Engineer: The target is a bacterial HTH HARE-type domain-containing protein, possibly just one domain of it, and the site is a largely helical surface mixing charged and nonpolar side chains. The binder is a nanobody.

Target sequence: MSRPAVLEQDPGAWMADAIDYIVRRANAVGTVTADDLRRDLPEPHHPNAVGRAFGIASSRNLITKVRPVNSTTRSRHGGGSWAWGLHESQMVRAA

Starting nanobody: DVQLVESGGGLVQPGGSLRLSCAASGFTFSDYKMSWFRQAPGKEREFIGAITLVVGMTYYADSEKGRFTISRDNSKNTLYLQMNSLRPEDTAVYYCAASTQSIGKRISGYQYWGQGTLVTVSS

Predicted starting complex, target first:
């Protein structure tokens, strides 16, 4: 497939949106996967950006792995992808 | 009808601080990503930064050196810009903007704009 002009998207803006989406979906649905993000957000400028978004969200204790999932991109060296849920620190808090 | 109304501008001395507000109405504020831009006399409108929806992730222009902080209060339908260590070159009209789409530094990505608030940094 050819690369359309939409590649002019700001990568920093995309990343901020991606992390926000990840937490919002995990909260609303219970889990979120890389396939969810790819379906619902524009294609990022960099092919590694989806994985990086989950990595950043995880490193900030916003999400945690729940279970392995089958993915349409599972060809990456037998490594699976994950369903991610809200990190316990982000669970609903009275106050 | 949709409105964005900036306030808090004024005259401030170099090194001072100022907090701008952007009051939103006519749409579901929590569904909109918000940003700040500014326009100095004779210059193009310049992106300062943006803030996302539920997590409130912020994203700032590369030229921003940490003097400005964007925040939002969805319960008050208000976006904020805290400006510290102000310099004469920060003199500009400051605009807030809203979009449901991916945010960025391109002005064409924003659906709604305020009319602006003037900040003058001078001795």

Analyst: All structures and outcomes here are computed, and none is confirmed by experiment. Numbering runs sequentially along each chain, without an antibody scheme.

In the starting model, the nanobody's CDR2 loop gathers around target Asp20, hydrogen bonding to it through Thr52 and the backbone of Val54 and Val55. Binder Met57 rests on target Ala16 and Ile19, while Lys33 in CDR1 forms a salt bridge with target Asp17. Each design is compared with the baseline, the best one so far.

Engineer: What does Ile103Asn do in CDR3?

Analyst: Predicted affinity is about the same, so the baseline stays. Isoleucine lies against target Ala13, whereas the polar asparagine only grazes target Leu7 and Glu8. The pose shifts, and target Asp10 trades its hydrogen bond with binder Tyr59 for a salt bridge with binder Lys105. Gains and losses may cancel.

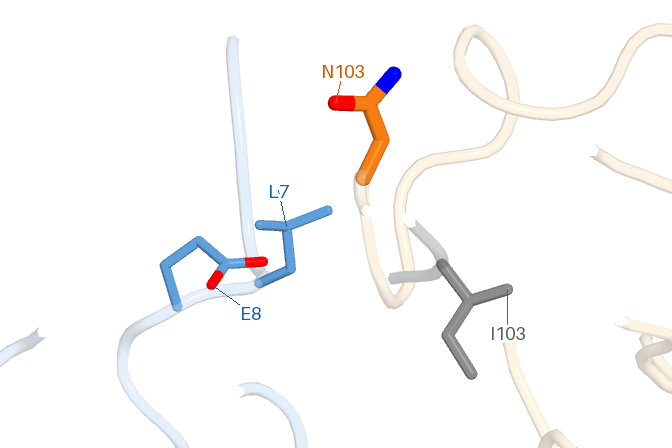
Ile103Asn near target Leu7 and Glu8, with the old binder laid onto the new pose, the old side chain gray, the new one orange and target residues blue. Only one of the repeated predictions is pictured each time, with dashes for its possible hydrogen bonds; only those that persist from model to model count as bonds in the text.

Engineer: And Val54His in CDR2?

Analyst: It is predicted to weaken binding, and valine stays. Valine sits against target Arg24 while its backbone bonds to target Asp20. The histidine design cannot be placed reliably, so a poor fit for the larger, more polar ring is only an inference.

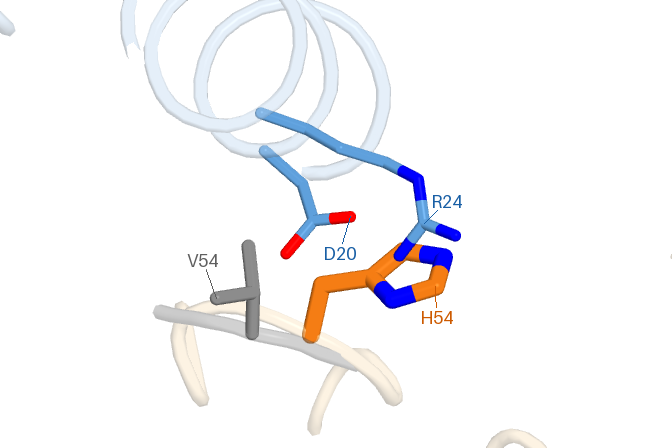
Val54His beside target Asp20 and Arg24.

Engineer: What about Ser102Gly with Ile103Val in CDR3?

Analyst: Predicted affinity is lower, and neither is kept. In the baseline, serine skims target Gln9 and Asp17, and isoleucine covers target Ala13. The new pose is uncertain. Glycine may loosen the loop and valine offers less nonpolar surface, but their effects cannot be separated.

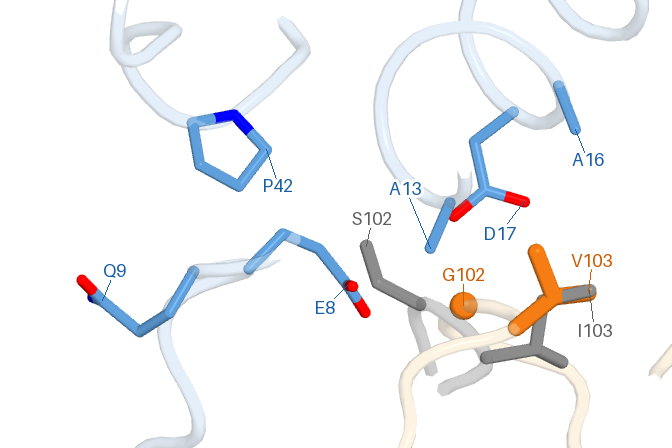
Ser102Gly and Ile103Val, with target residues including Gln9, Ala13 and Asp17.

Engineer: How does Tyr59Gln in CDR2 fare with Lys105Asn in CDR3?

Analyst: The pair is predicted to impair binding severely and is dropped. Tyrosine hydrogen bonds to target Asp10 and lies across Gly12 and Ala13, while lysine only brushes that aspartate. No dependable pose emerges afterward. Losing the ring is a plausible cause, though a positive charge disappears too.

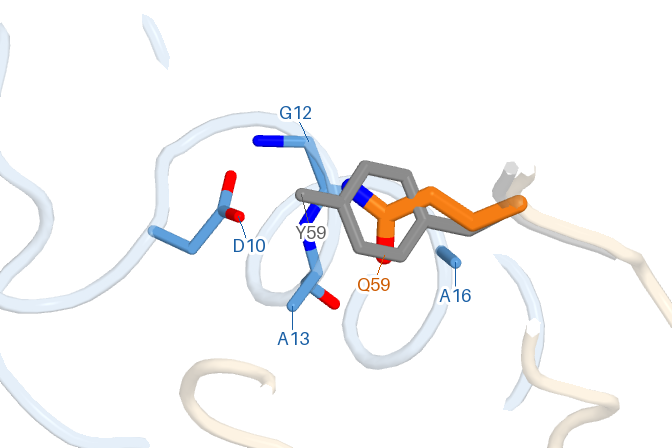
Tyr59Gln laid onto the earlier pose, near target Asp10, Gly12, Ala13 and Ala16.

Engineer: What about Ser102Leu with Ile103Asn?

Analyst: This design is predicted to improve binding and becomes the baseline. Where serine has little contact, leucine reaches target Leu41. Residue 103 leaves target Ala13 for Pro42 and makes a backbone hydrogen bond to target Asp17. In the shifted pose, binder Leu53 meets target Arg24, and binder Tyr59 exchanges target Asp10 for Ala16. Since Ile103Asn alone is neutral, leucine probably matters, by itself or together with asparagine.

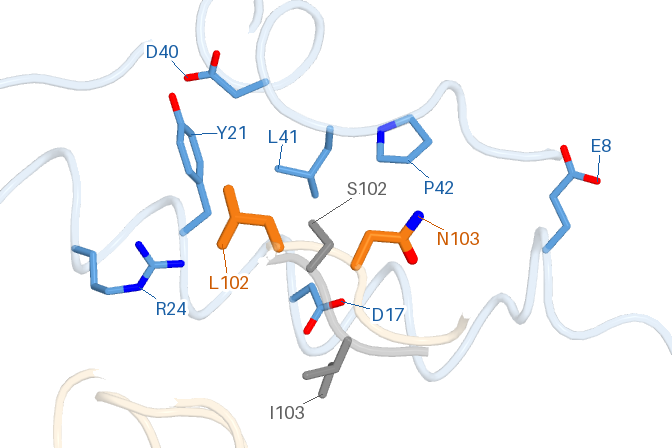
Ser102Leu and Ile103Asn near target Asp17, Leu41 and Pro42, with the old binder laid onto the new pose.

Engineer: What does Leu53Ala do in CDR2?

Analyst: Predicted affinity is much higher, and alanine is carried forward. Leucine's contact with target Arg24 gives way to a backbone hydrogen bond with target Asp20, and binder Val55 now meets target Ile19 and Leu62. The smaller side chain probably lets the loop settle closer to the helix, so giving up a contact can pay.

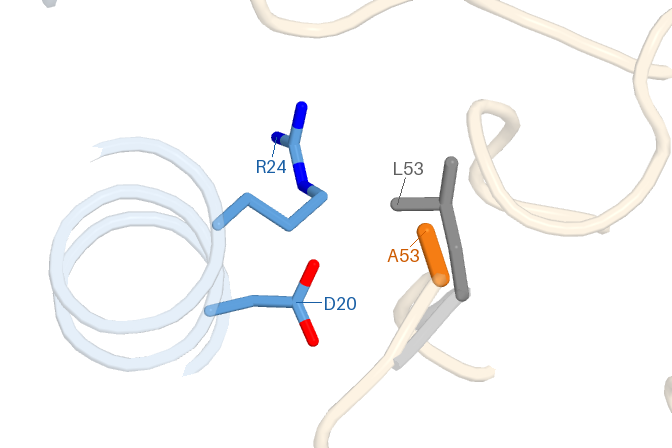
Leu53Ala beside target Asp20 and Arg24.

Engineer: And Ala53Trp with Gln101Leu in CDR3?

Analyst: Together they are predicted to weaken binding, so the baseline holds. Tryptophan keeps the backbone bond and spreads over target Asp17, Asp20 and Arg24, but the pose moves and binder Val55 loses target Ile19. Residue 101 has no lasting contact in either form. Bulk at 53 may displace the loop despite touching more of the target.

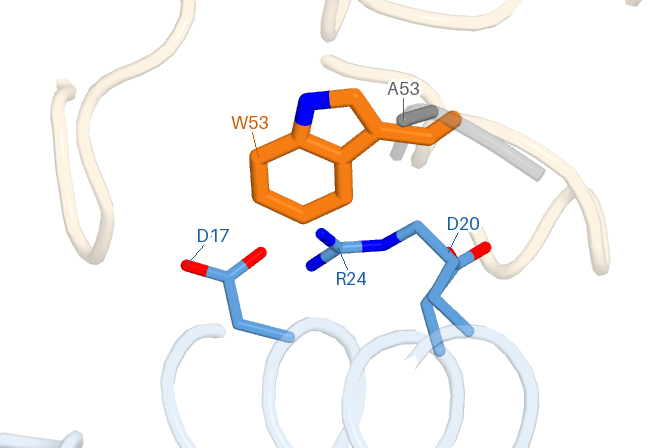
Ala53Trp with target Asp17, Asp20 and Arg24.

Engineer: What happens with Tyr59Asn and Leu102Val?

Analyst: Predicted affinity is far lower, and both are discarded. Tyrosine spans target Ala13 and Ala16, while asparagine reaches only Ala13. Leucine, which in this baseline rests on target Tyr21, becomes a valine with no stable partner, and the pose shifts. Both replacements shrink the side chain, so lost packing at either could be responsible.

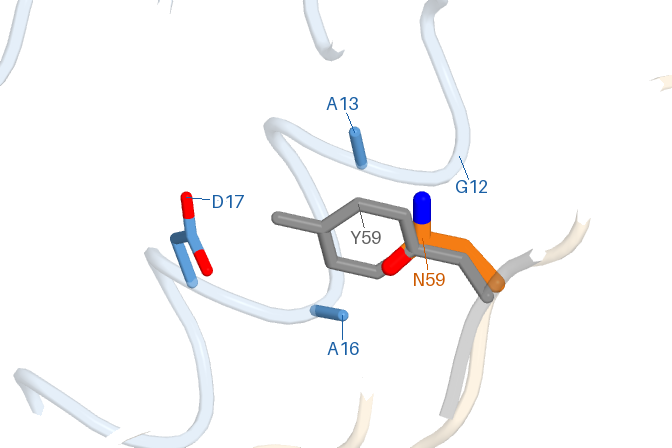
Tyr59Asn near target Gly12, Ala13, Ala16 and Asp17.

Engineer: How about Thr52Ser with Tyr59Phe, both in CDR2?

Analyst: They are predicted to strengthen binding and form the new baseline, with a different pose. Serine keeps threonine's contact with target Ala16 but gives up Asp20, including the hydrogen bond. The ring at 59 moves from target Ala13 and Ala16 to a patch formed by Gly12, Met15, Ala16 and Ile19. Without its hydroxyl, it may suit that nonpolar surface better, although this design cannot divide the credit.

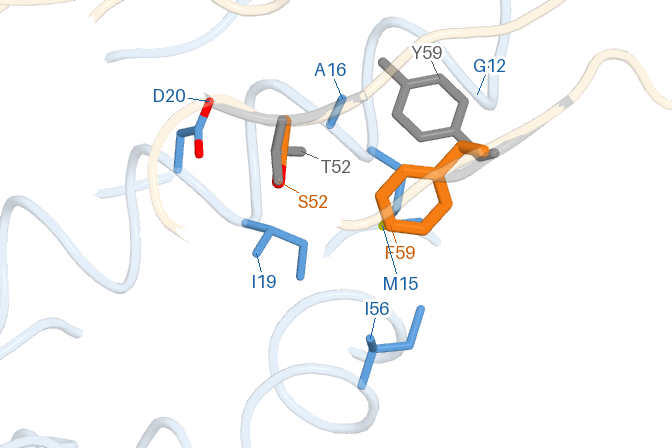
Thr52Ser and Tyr59Phe near target Met15, Ala16, Ile19 and Asp20, with the old binder laid onto the new pose.

Engineer: What does Phe59Ile do?

Analyst: It is predicted to impair binding greatly, so phenylalanine remains. The ring covers the target patch around Met15 and Ile19, whereas the isoleucine design has no trustworthy placement. Being hydrophobic is apparently not enough, and the ring's reach and flat shape probably matter.

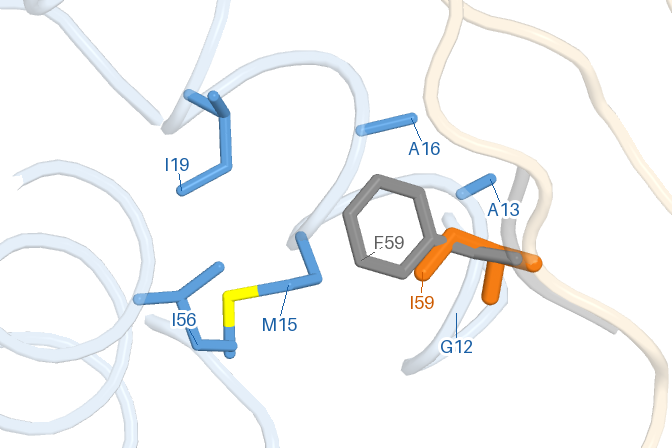
Phe59Ile with target residues including Gly12, Met15, Ala16 and Ile19.

Engineer: And Tyr32Phe in CDR1 with Phe59Tyr?

Analyst: Predicted affinity is much lower, and neither is retained. Residue 32 loses only a glancing touch on target Arg24. The nanobody sits differently, with tyrosine at 59 on target Gly12, Ala13 and Ala16, away from Met15 and Ile19. That fits a cost for burying the hydroxyl, though the CDR1 replacement may contribute.

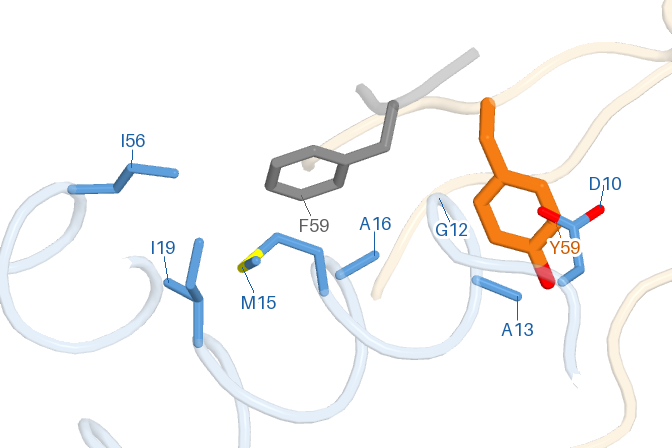
Phe59Tyr near target Gly12, Ala13, Met15, Ala16 and Ile19.

Engineer: What about Lys33Val in CDR1 with Gln111Asn in CDR3?

Analyst: This design is predicted to weaken binding and is set aside. Valine still touches target Ala16 and Asp17, but cannot make lysine's salt bridge to Asp17 or its hydrogen bond to the target's Ala13 backbone. Residue 111 has no steady partner before or after. New contacts elsewhere, including a hydrogen bond from binder Tyr110 to target Asp10, seem not to compensate.

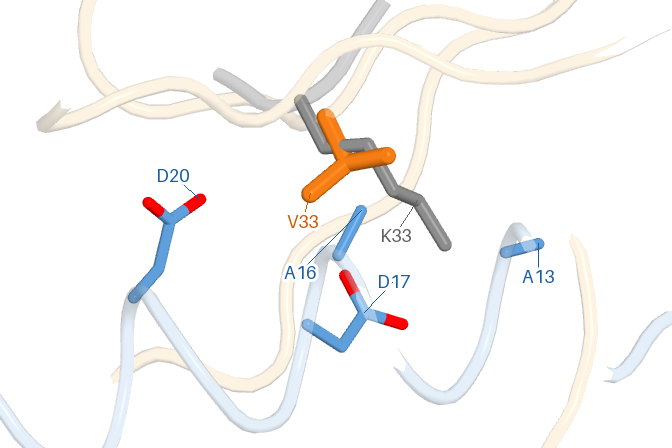
Lys33Val with target Ala13, Ala16, Asp17 and Asp20.

Engineer: How does Val54His fare on this baseline?

Analyst: Its predicted affinity is far lower, so valine stays. Histidine keeps the backbone bond to target Asp20 and adds a hydrogen bond to Arg24, but loses valine's contact with target Val23. Binder Asp31 and Leu102 also lose Arg24, and binder Arg106 stops resting on target Leu41. The added bond seems to come at the expense of the surrounding fit.

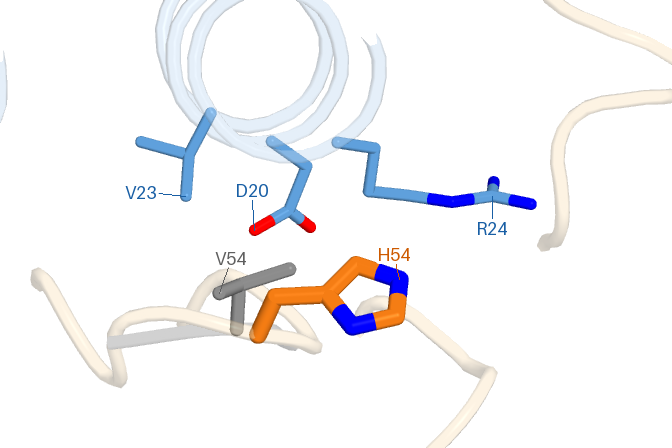
Val54His beside target Asp20, Val23 and Arg24.

Engineer: And Phe59Tyr with Arg106Asn in CDR3?

Analyst: The pair is predicted to weaken binding sharply and is not kept. Tyrosine again leaves target Met15 and Ile19. Arginine lies along target Asp40 and Leu41 and hydrogen bonds to the latter's backbone, all of which the shorter asparagine loses. As the pose shifts, binder Lys33 also loses its bond to target Ala13. Either replacement could account for the drop.

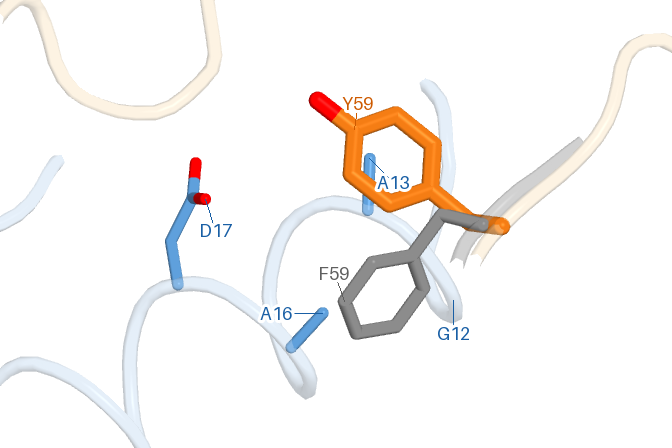
Phe59Tyr near target Gly12, Ala13, Ala16 and Asp17, with the old binder laid onto the new pose.

Engineer: What does Ala50Met do in CDR2?

Analyst: Predicted affinity is much lower, leaving the baseline as it is. Alanine only just reaches target Gly12, Ala13 and Ala16, while methionine presses on Ala13 and Ala16. The shifted pose gains hydrogen bonds to target Asp20, but breaks those from binder Asp31 to target Arg24 and binder Lys33 to target Ala13. The longer side chain may act as a wedge.

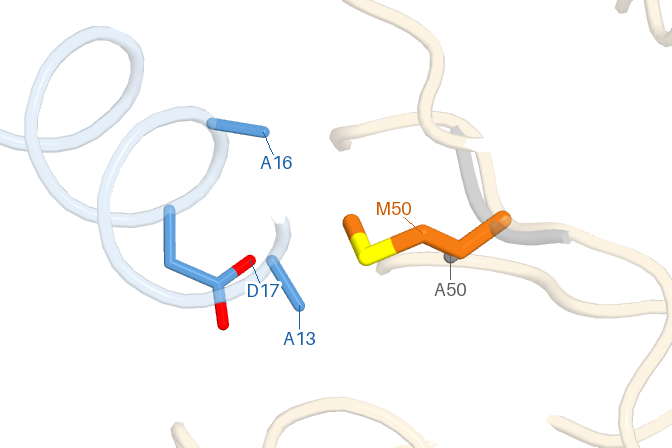
Ala50Met near target Ala13, Ala16 and Asp17, with the old binder laid onto the new pose.

Engineer: And Ala50Trp?

Analyst: It too is predicted to impair binding greatly, and alanine remains. In place of alanine's light touch, tryptophan lies on target Ala13, Ala16 and Asp17, and the nanobody takes a different pose. Together with methionine, this suggests that the baseline leaves room for only a small side chain here.

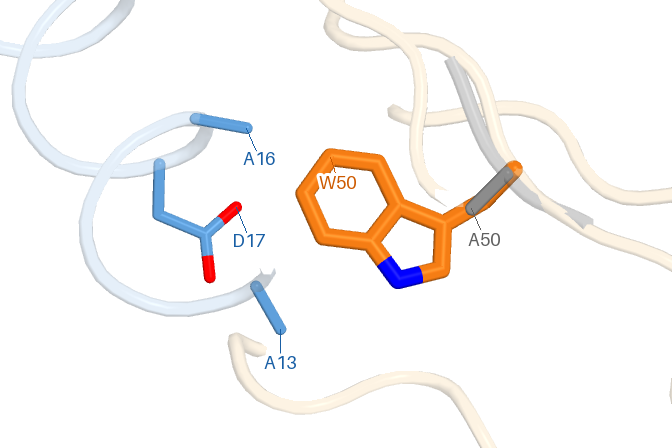
Ala50Trp beside target Ala13, Ala16 and Asp17, with the old binder laid onto the new pose.

Engineer: What about Ala53Pro with Gln101Ser?

Analyst: Predicted affinity is far lower, and both are dropped. Proline touches target Asp20 but lacks the amide hydrogen needed for alanine's backbone bond. Glutamine, which in this baseline rests on target Asp17, becomes a serine with no lasting contact. The pose shifts, loosening binder Lys33 and Phe47 as well. The missing backbone bond is a likely contributor, but is not isolated.

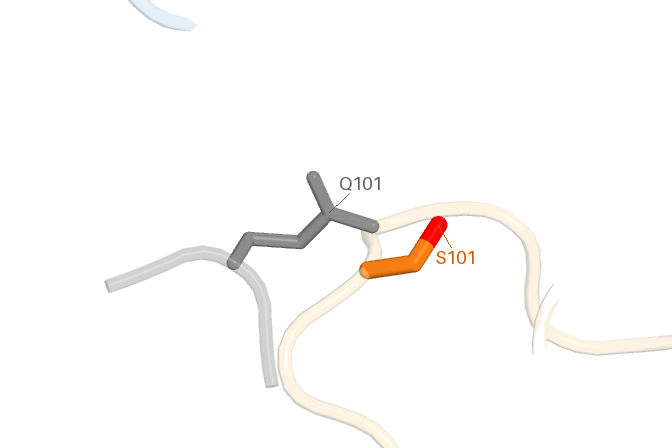
Gln101Ser with the old binder laid onto the new pose and no target residue close enough to draw.

Engineer: How do Gln101Leu and Leu102Gln fare together?

Analyst: Predicted affinity is essentially unchanged, so the baseline stands. Residue 101 moves from target Asp17 to Tyr21, while residue 102 loses target Arg24. One leucine contact may simply stand in for another.

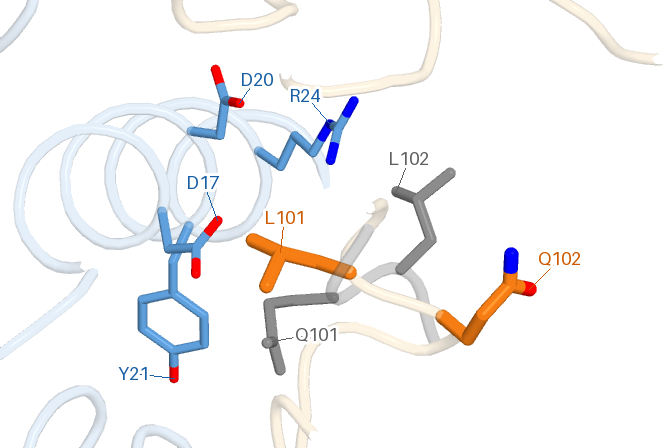
Gln101Leu and Leu102Gln with target Asp17, Asp20, Tyr21 and Arg24.

Engineer: What does Val54Lys do?

Analyst: It is predicted to weaken binding severely and is not adopted. Valine fits against target Asp20, Val23 and Arg24, while the lysine design has no reliable pose. Repulsion from Arg24 is possible, but histidine also fares poorly, so a need for a compact nonpolar side chain is the broader inference.

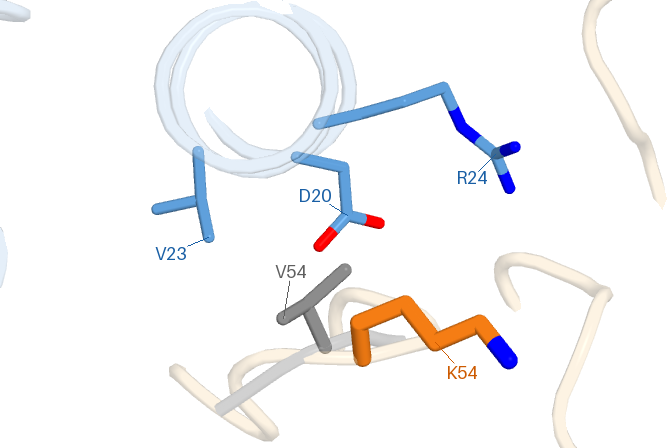
Val54Lys beside target Asp20, Val23 and Arg24.

Engineer: Which design is best overall?

Analyst: The one carrying Thr52Ser, Leu53Ala, Tyr59Phe, Ser102Leu and Ile103Asn. Its predicted affinity is far higher than the starting nanobody's, and its interface is modelled with confidence.

Final nanobody: DVQLVESGGGLVQPGGSLRLSCAASGFTFSDYKMSWFRQAPGKEREFIGAISAVVGMTFYADSEKGRFTISRDNSKNTLYLQMNSLRPEDTAVYYCAASTQLNGKRISGYQYWGQGTLVTVSS

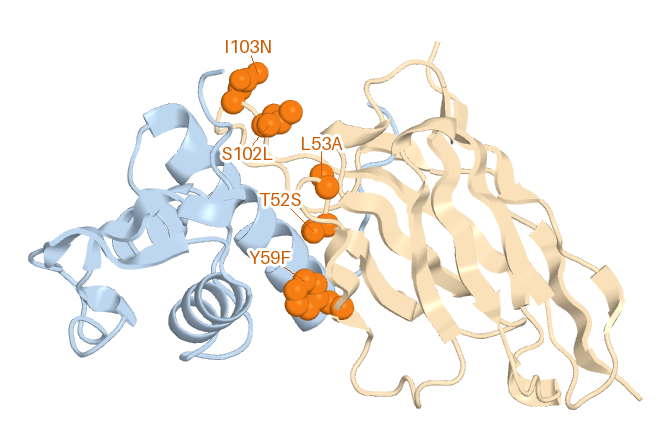
The whole final complex, with the target pale blue, the binder pale orange and side chains that differ from the start as orange spheres.

Engineer: So what does this target want from a binder?

Analyst: The predictions favor a close fit of CDR2 against the target helix running from Gly12 to Arg24. Binder Ala53 and Val54 offer their backbone to target Asp20, with a small side chain preferred at 53 and a compact nonpolar one at 54. Alanine suits binder position 50, and phenylalanine at 59, alongside serine at 52, suits the nonpolar patch around target Met15 and Ile19.

Around that core, the favored designs keep long, positively charged side chains, with binder Lys33 at target Asp17 and binder Arg106 at target Asp40 and Leu41, though the evidence for each comes from paired replacements. Leucine at binder 102 is favored together with asparagine at 103, and moving that leucine to 101 is tolerated.

The predictions argue against bulk at binder position 50, histidine or lysine at 54, and isoleucine at 59. Less directly, they also disfavor tryptophan or proline at 53 and polar groups at 59. Extra contacts appear to be worth little when they unseat the rest of the interface.